# Interface changes in a minibinder against osmotically inducible protein C

The binder covers a mostly helical surface of osmotically inducible protein C, where methionine and leucine side chains lie among positively charged arginines and lysines.

Target sequence: MFLAALAACMIKGIERAMPMLKFDLRGVEVKLHGVRQDSPPKMNSIDYELIVDTDETDHRLELLHGNVRKYGTISNTIAEAVRLEGVIRRKV

Starting binder, 94 residues: SPVLAELLRLRRRLRRLYREADRKLRREGSERVRIFLEDIGSYIDFVEEGIRVVRERLAAGIDYDDNPEDLEAAQFFMELTRDFIAIMRALLRQ

Binder helix 2 runs past target L21, R60, L63 and T73, while helix 3 meets target R16, M20 and K70. All structures and binding effects here come from computation rather than measurement. Each design is compared with its parent sequence, the best one so far. Residues belong to the binder unless labelled as the target's.

## F to W at position 77

The binder is changed by F to W at position 77, and severe impairment of binding is predicted. In the parent, this helix 3 ring rests against target M20 and L21. The larger indole may not fit there, but the design has no reliable modelled placement.

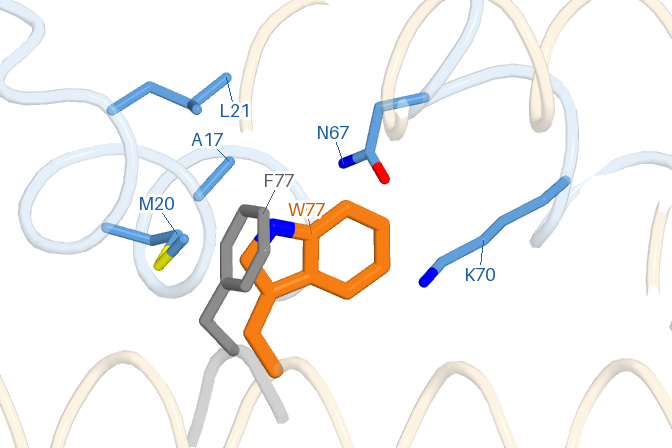
F to W at position 77 near target M20 and L21, with the old side chain gray, the new one orange and target residues blue. The close-ups each come from a single predicted structure, whose polar contacts are dashed; a bond that most other predictions lack is treated as absent in the text.

## I to Y at position 35, E to F at 49, V to Y at 54, F to Y at 77

With these changes included, the binder is expected to fall far short of the parent sequence. They put aromatic rings near target T73, L63 and M20, and remove the acid that pairs with target R60. Crowding is plausible, but no dependable complex emerges and no single change can be blamed.

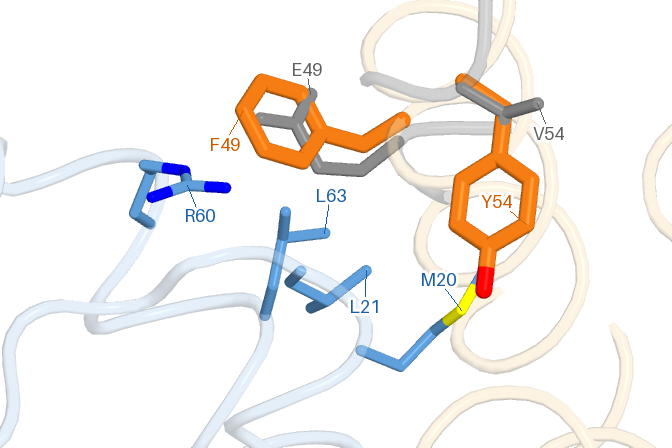
E to F at position 49 and V to Y at 54, overlaid on the parent's pose beside target M20, L21, R60 and L63.

## D to E at position 39, Y to V at 64, D to E at 70, F to R at 76

The predicted effect of these changes is a large reduction in binding. In the parent, D39 and Y64 hydrogen-bond to target T73 and the target M20 backbone, respectively, and D70 pairs with target K22. All three links may suffer, and R76 could repel target R16, though the new arrangement is uncertain.

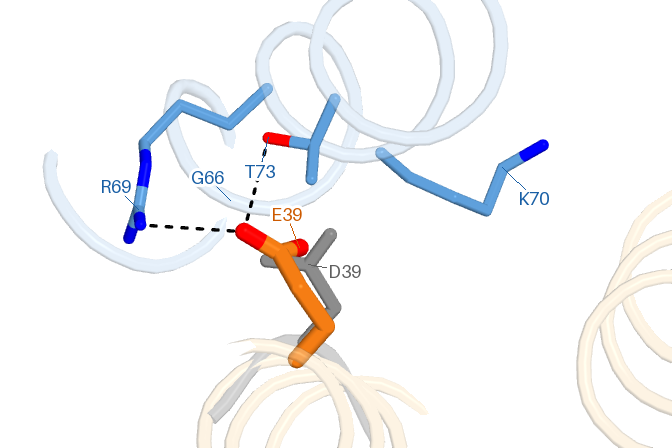
D to E at position 39 near target R69, K70 and T73.

## E to R at position 49, R to E at 57, F to P at 76, F to A at 77

This design's modelled grip loosens sharply, leaving its placement unresolved. E57 might suit target K22, but R49 would face the like charge of target R60. Proline may also distort helix 3, while A77 offers little to cover target M20 and L21.

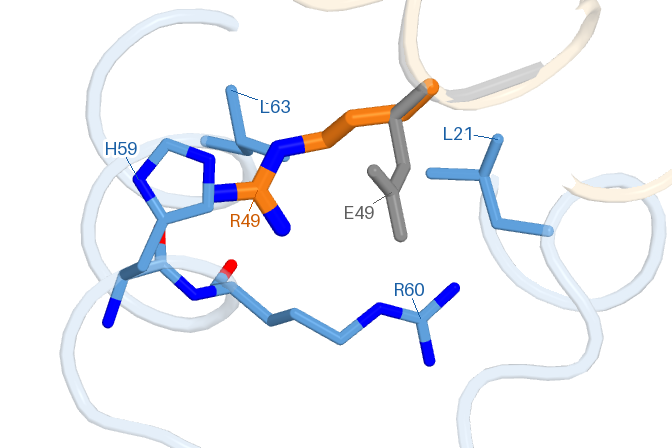
E to R at position 49, overlaid on the parent's pose beside target L21, R60 and L63.

## Y to L at position 64

Applied alone, Y to L at position 64 is predicted to be highly detrimental. This loop tyrosine lies against target M20 and K22 and hydrogen-bonds to the former's backbone. Leucine lacks both ring and hydroxyl, which may explain why no convincing complex is found.

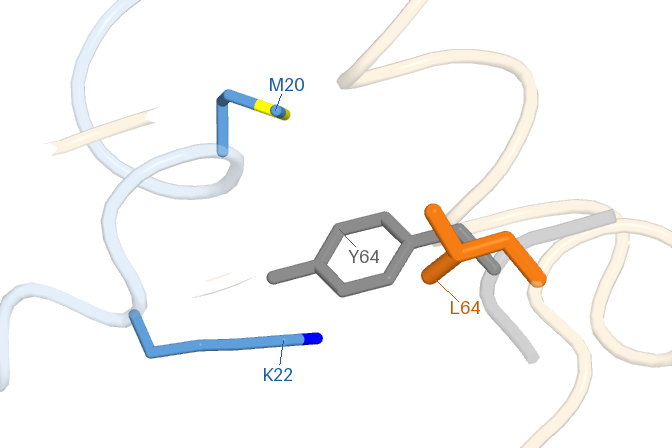
Y to L at position 64 near target M20 and K22.

## F to A at position 76

The binder is changed by F to A at position 76, and enhanced binding is predicted. The ring lies on target R16 and A17, whereas alanine only grazes the arginine. E79 gains a salt bridge to target R16, L80 settles against that residue, and F46 reaches target A17. The ring may have been obstructing its neighbours. This design becomes the parent sequence.

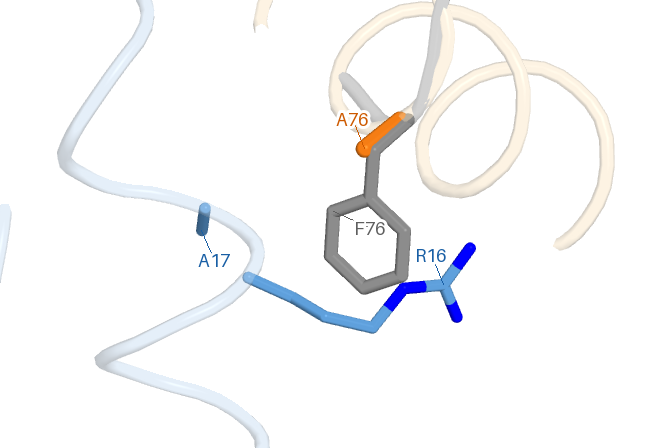
F to A at position 76 near target R16 and A17.

## S to F at position 42, G to A at 50, E to K at 79, I to V at 87

With these changes, predicted binding tracks the parent sequence closely. F42 adds packing on target L63 and G66, A50 meets target M20, and V87 still touches target I74. However, K79 turns the salt bridge with target R16 into a like-charge encounter, and some packing on target M20 and L21 disappears elsewhere. Gains and losses may cancel, and the changes are not kept.

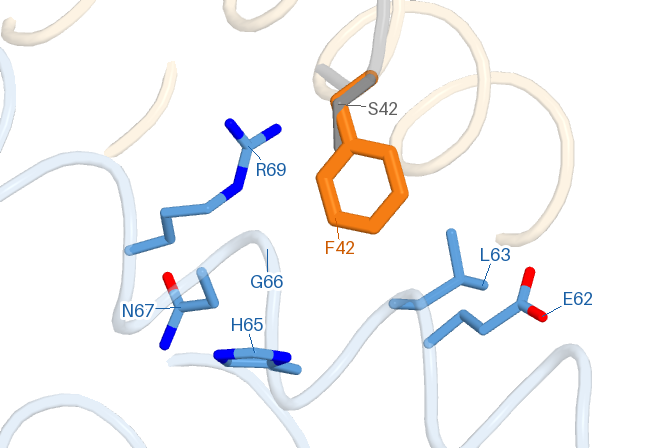
S to F at position 42 near target L63, G66 and R69.

## D to V at position 70

The computed effect of D to V at position 70 is a steep reduction in binding, with no trustworthy placement. Valine cannot replace the salt bridge to target K22, suggesting that this pair anchors helix 3.

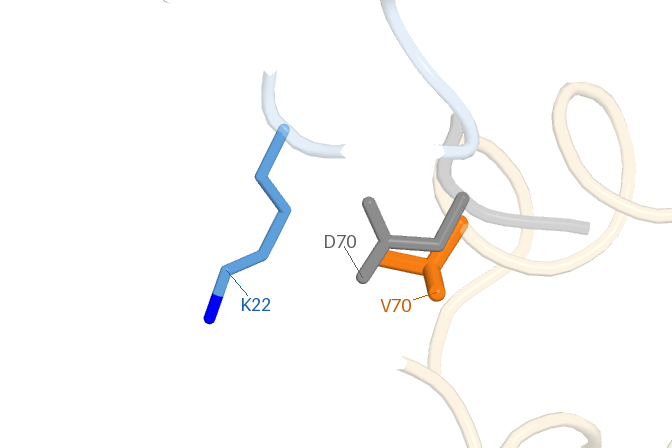
D to V at position 70 near target K22.

## A to L at position 74

With A to L at position 74, the predicted grip loosens greatly. Leucine presses on target M20, which alanine only brushes, but Y64 loses both its hydrogen bond and its packing there. The added bulk appears to displace a more valuable contact.

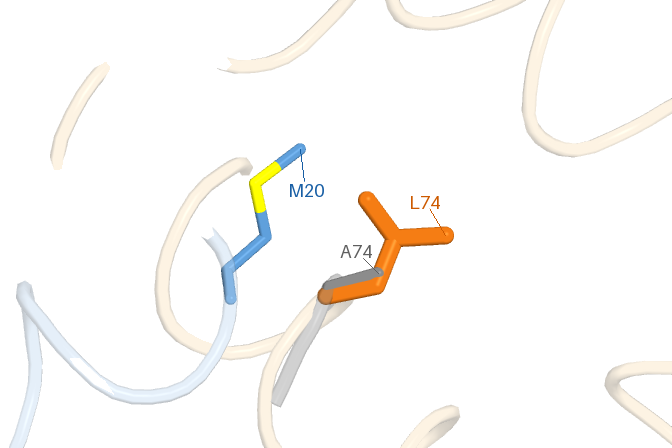
A to L at position 74 near target M20.

## F to Q at position 36, D to W at 45, E to Y at 49, R to Q at 57

Together, these helix 2 changes are predicted to be strongly detrimental. Q36 gives up packing on target T73 and T77, and Y49 trades the salt bridge with target R60 for a hydrogen bond. W45 scarcely reaches target L63. Q57 removes a like charge near target K22, apparently too little to compensate.

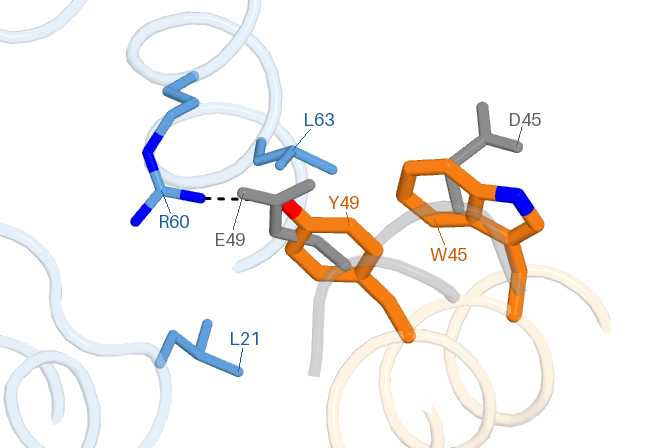
E to Y at position 49 and D to W at 45 near target L21, R60 and L63.

## R to I at position 52

The binder is changed by R to I at position 52, with no net effect on predicted binding. A like charge near target R60 disappears, but isoleucine finds no lasting contact and F46 loses touch with target L63. The parent sequence stays.

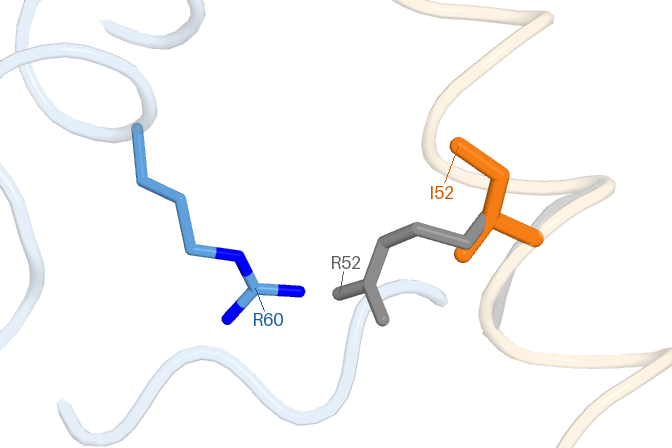
R to I at position 52 near target R60.

## D to L at position 39, S to N at 42, G to V at 50, A to K at 76

Carrying these changes, the binder is expected to underperform the parent sequence badly. Its placement is unclear, but L39 cannot keep the hydrogen bond to target T73, V50 may crowd target M20 and L21, and K76 would add positive charge beside target R16.

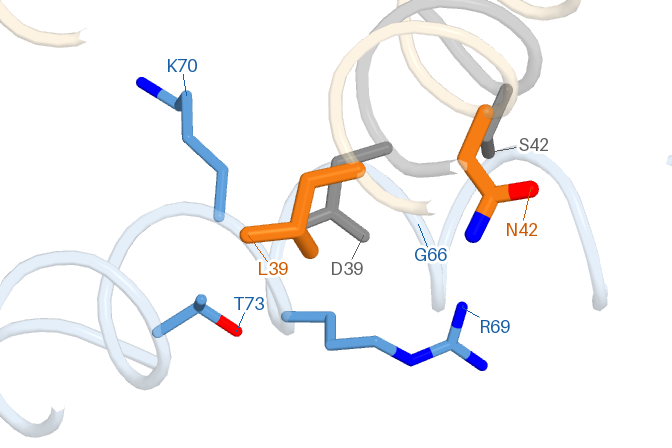
D to L at position 39 and S to N at 42 near target G66, R69 and T73.

## V to I at position 53, Y to P at 64, D to E at 70, A to D at 73

Judged against the parent sequence, the predicted effect is a large reduction in binding, without a credible complex. Proline removes the tyrosine that holds target M20, and D73 puts a charge where alanine meets nonpolar target P19 and M20. Either could contribute.

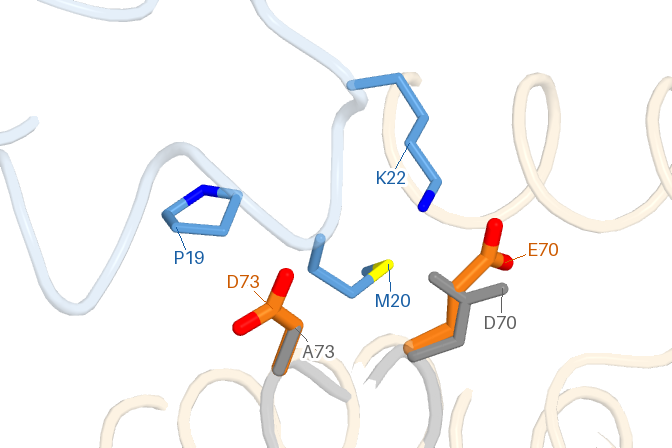
A to D at position 73 and D to E at 70, overlaid on the parent's pose beside target P19, M20 and K22.

## Y to Q at position 43, F to L at 46, Q to R at 75, L to D at 80

The modelled grip of this design tightens greatly. Where L80 simply lies against target R16 and A17, D80 forms salt bridges with target R16 and K70 and a hydrogen bond with target Y71. Q43 adds a hydrogen bond to target K70. L46 retains target L63 and N67 but releases target A17, M18 and L21, and R75 has no consistent partner. Elsewhere, D39 gains a salt bridge to target R69, and F77 a backbone hydrogen bond to target R16.

Better polar pairing with this basic surface is the likely reason, although no change is isolated. All four pass into the new parent sequence.

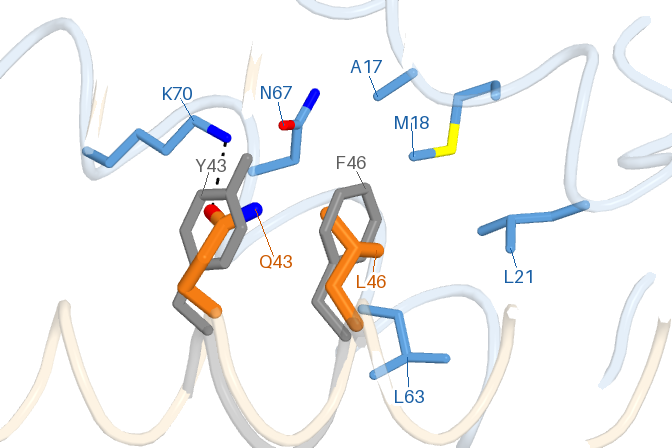
F to L at position 46 and Y to Q at 43 near target L21, L63, N67 and K70.

## F to D at position 36, Q to D at 43, E to I at 49, V to L at 53

Applied to the new parent, these changes are predicted to be very detrimental. They remove the ring on target T73 and the acid facing target R60, and alter the partners of target K70 and L21. Without a reliable structure, the cause remains open.

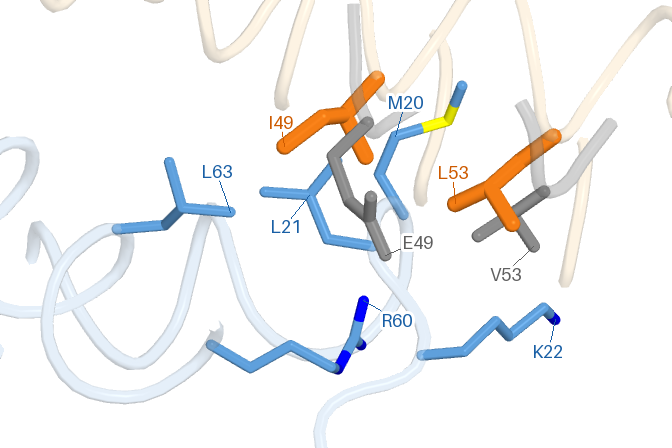
E to I at position 49 and V to L at 53 near target L21, R60 and L63.

## I to N at position 35, E to D at 38, D to Y at 83, F to D at 84

A large predicted impairment follows these changes. N35 and D38 remain peripheral. D84 gains a salt bridge to target K70, but Y83 gives up one to target R16, which also loses A76 packing and the F77 backbone bond. Weaker engagement of that arginine may outweigh the new pair.

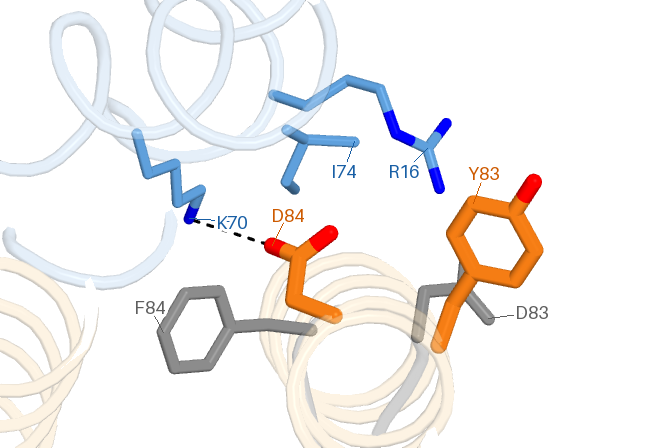
F to D at position 84 and D to Y at 83 near target R16, K70 and I74.

## D to N at position 39

With D to N at position 39, the binder is expected to match the parent sequence closely. The amide keeps the hydrogen bond to target T73 and the packing on target K70 and T73. The lost salt bridge to target R69 therefore seems dispensable. The change is not kept.

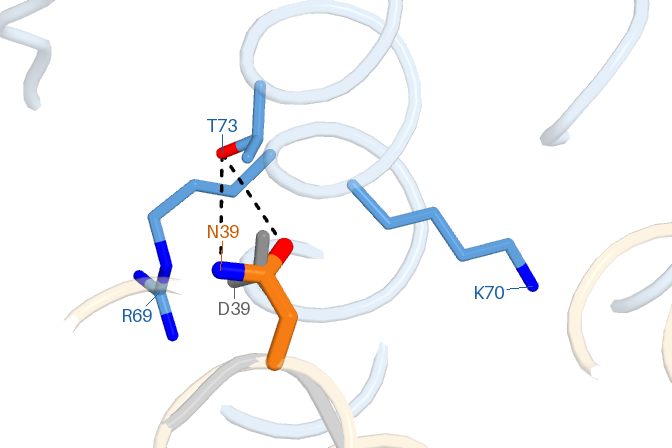
D to N at position 39 near target R69, K70 and T73.

## Final sequence and target preferences

The best design combines F to A at position 76 with Y to Q at 43, F to L at 46, Q to R at 75 and L to D at 80. Its interface is confidently modelled, and its predicted binding far exceeds that of the starting binder.

Final sequence: SPVLAELLRLRRRLRRLYREADRKLRREGSERVRIFLEDIGSQIDLVEEGIRVVRERLAAGIDYDDNPEDLEAARAFMEDTRDFIAIMRALLRQ

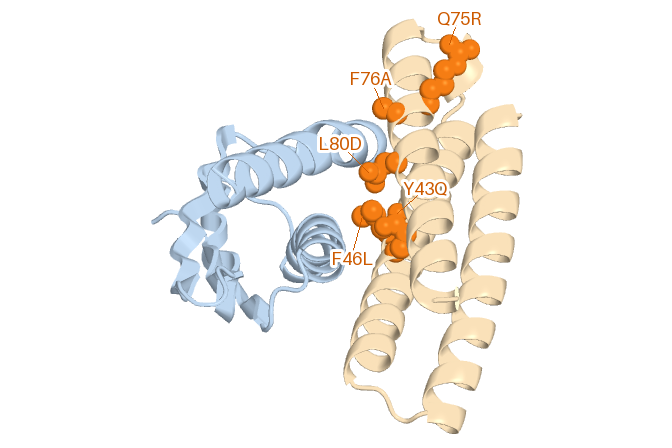
The final complex, with the target pale blue, the binder pale orange and side chains that differ from the start as orange spheres.

The predictions favor a close nonpolar fit around target M20 and L21, with tyrosine at 64, a small residue at 74 and phenylalanine at 77, beside an aspartate at 70 for target K22. They also favor alanine over phenylalanine at 76. Single changes support each of these preferences.

Evidence from combined changes is less direct. It favors acids at 79, 80 and 83 around target R16, glutamate at 49 for target R60, and glutamine at 43 for target K70. At 39, either aspartate or asparagine serves target T73. The predictions disfavor extra bulk at 74 or 77, and leucine or valine in place of Y64 or D70, respectively. Added hydrophobic contact appears to offer little when it costs one of these anchoring hydrogen bonds or salt bridges.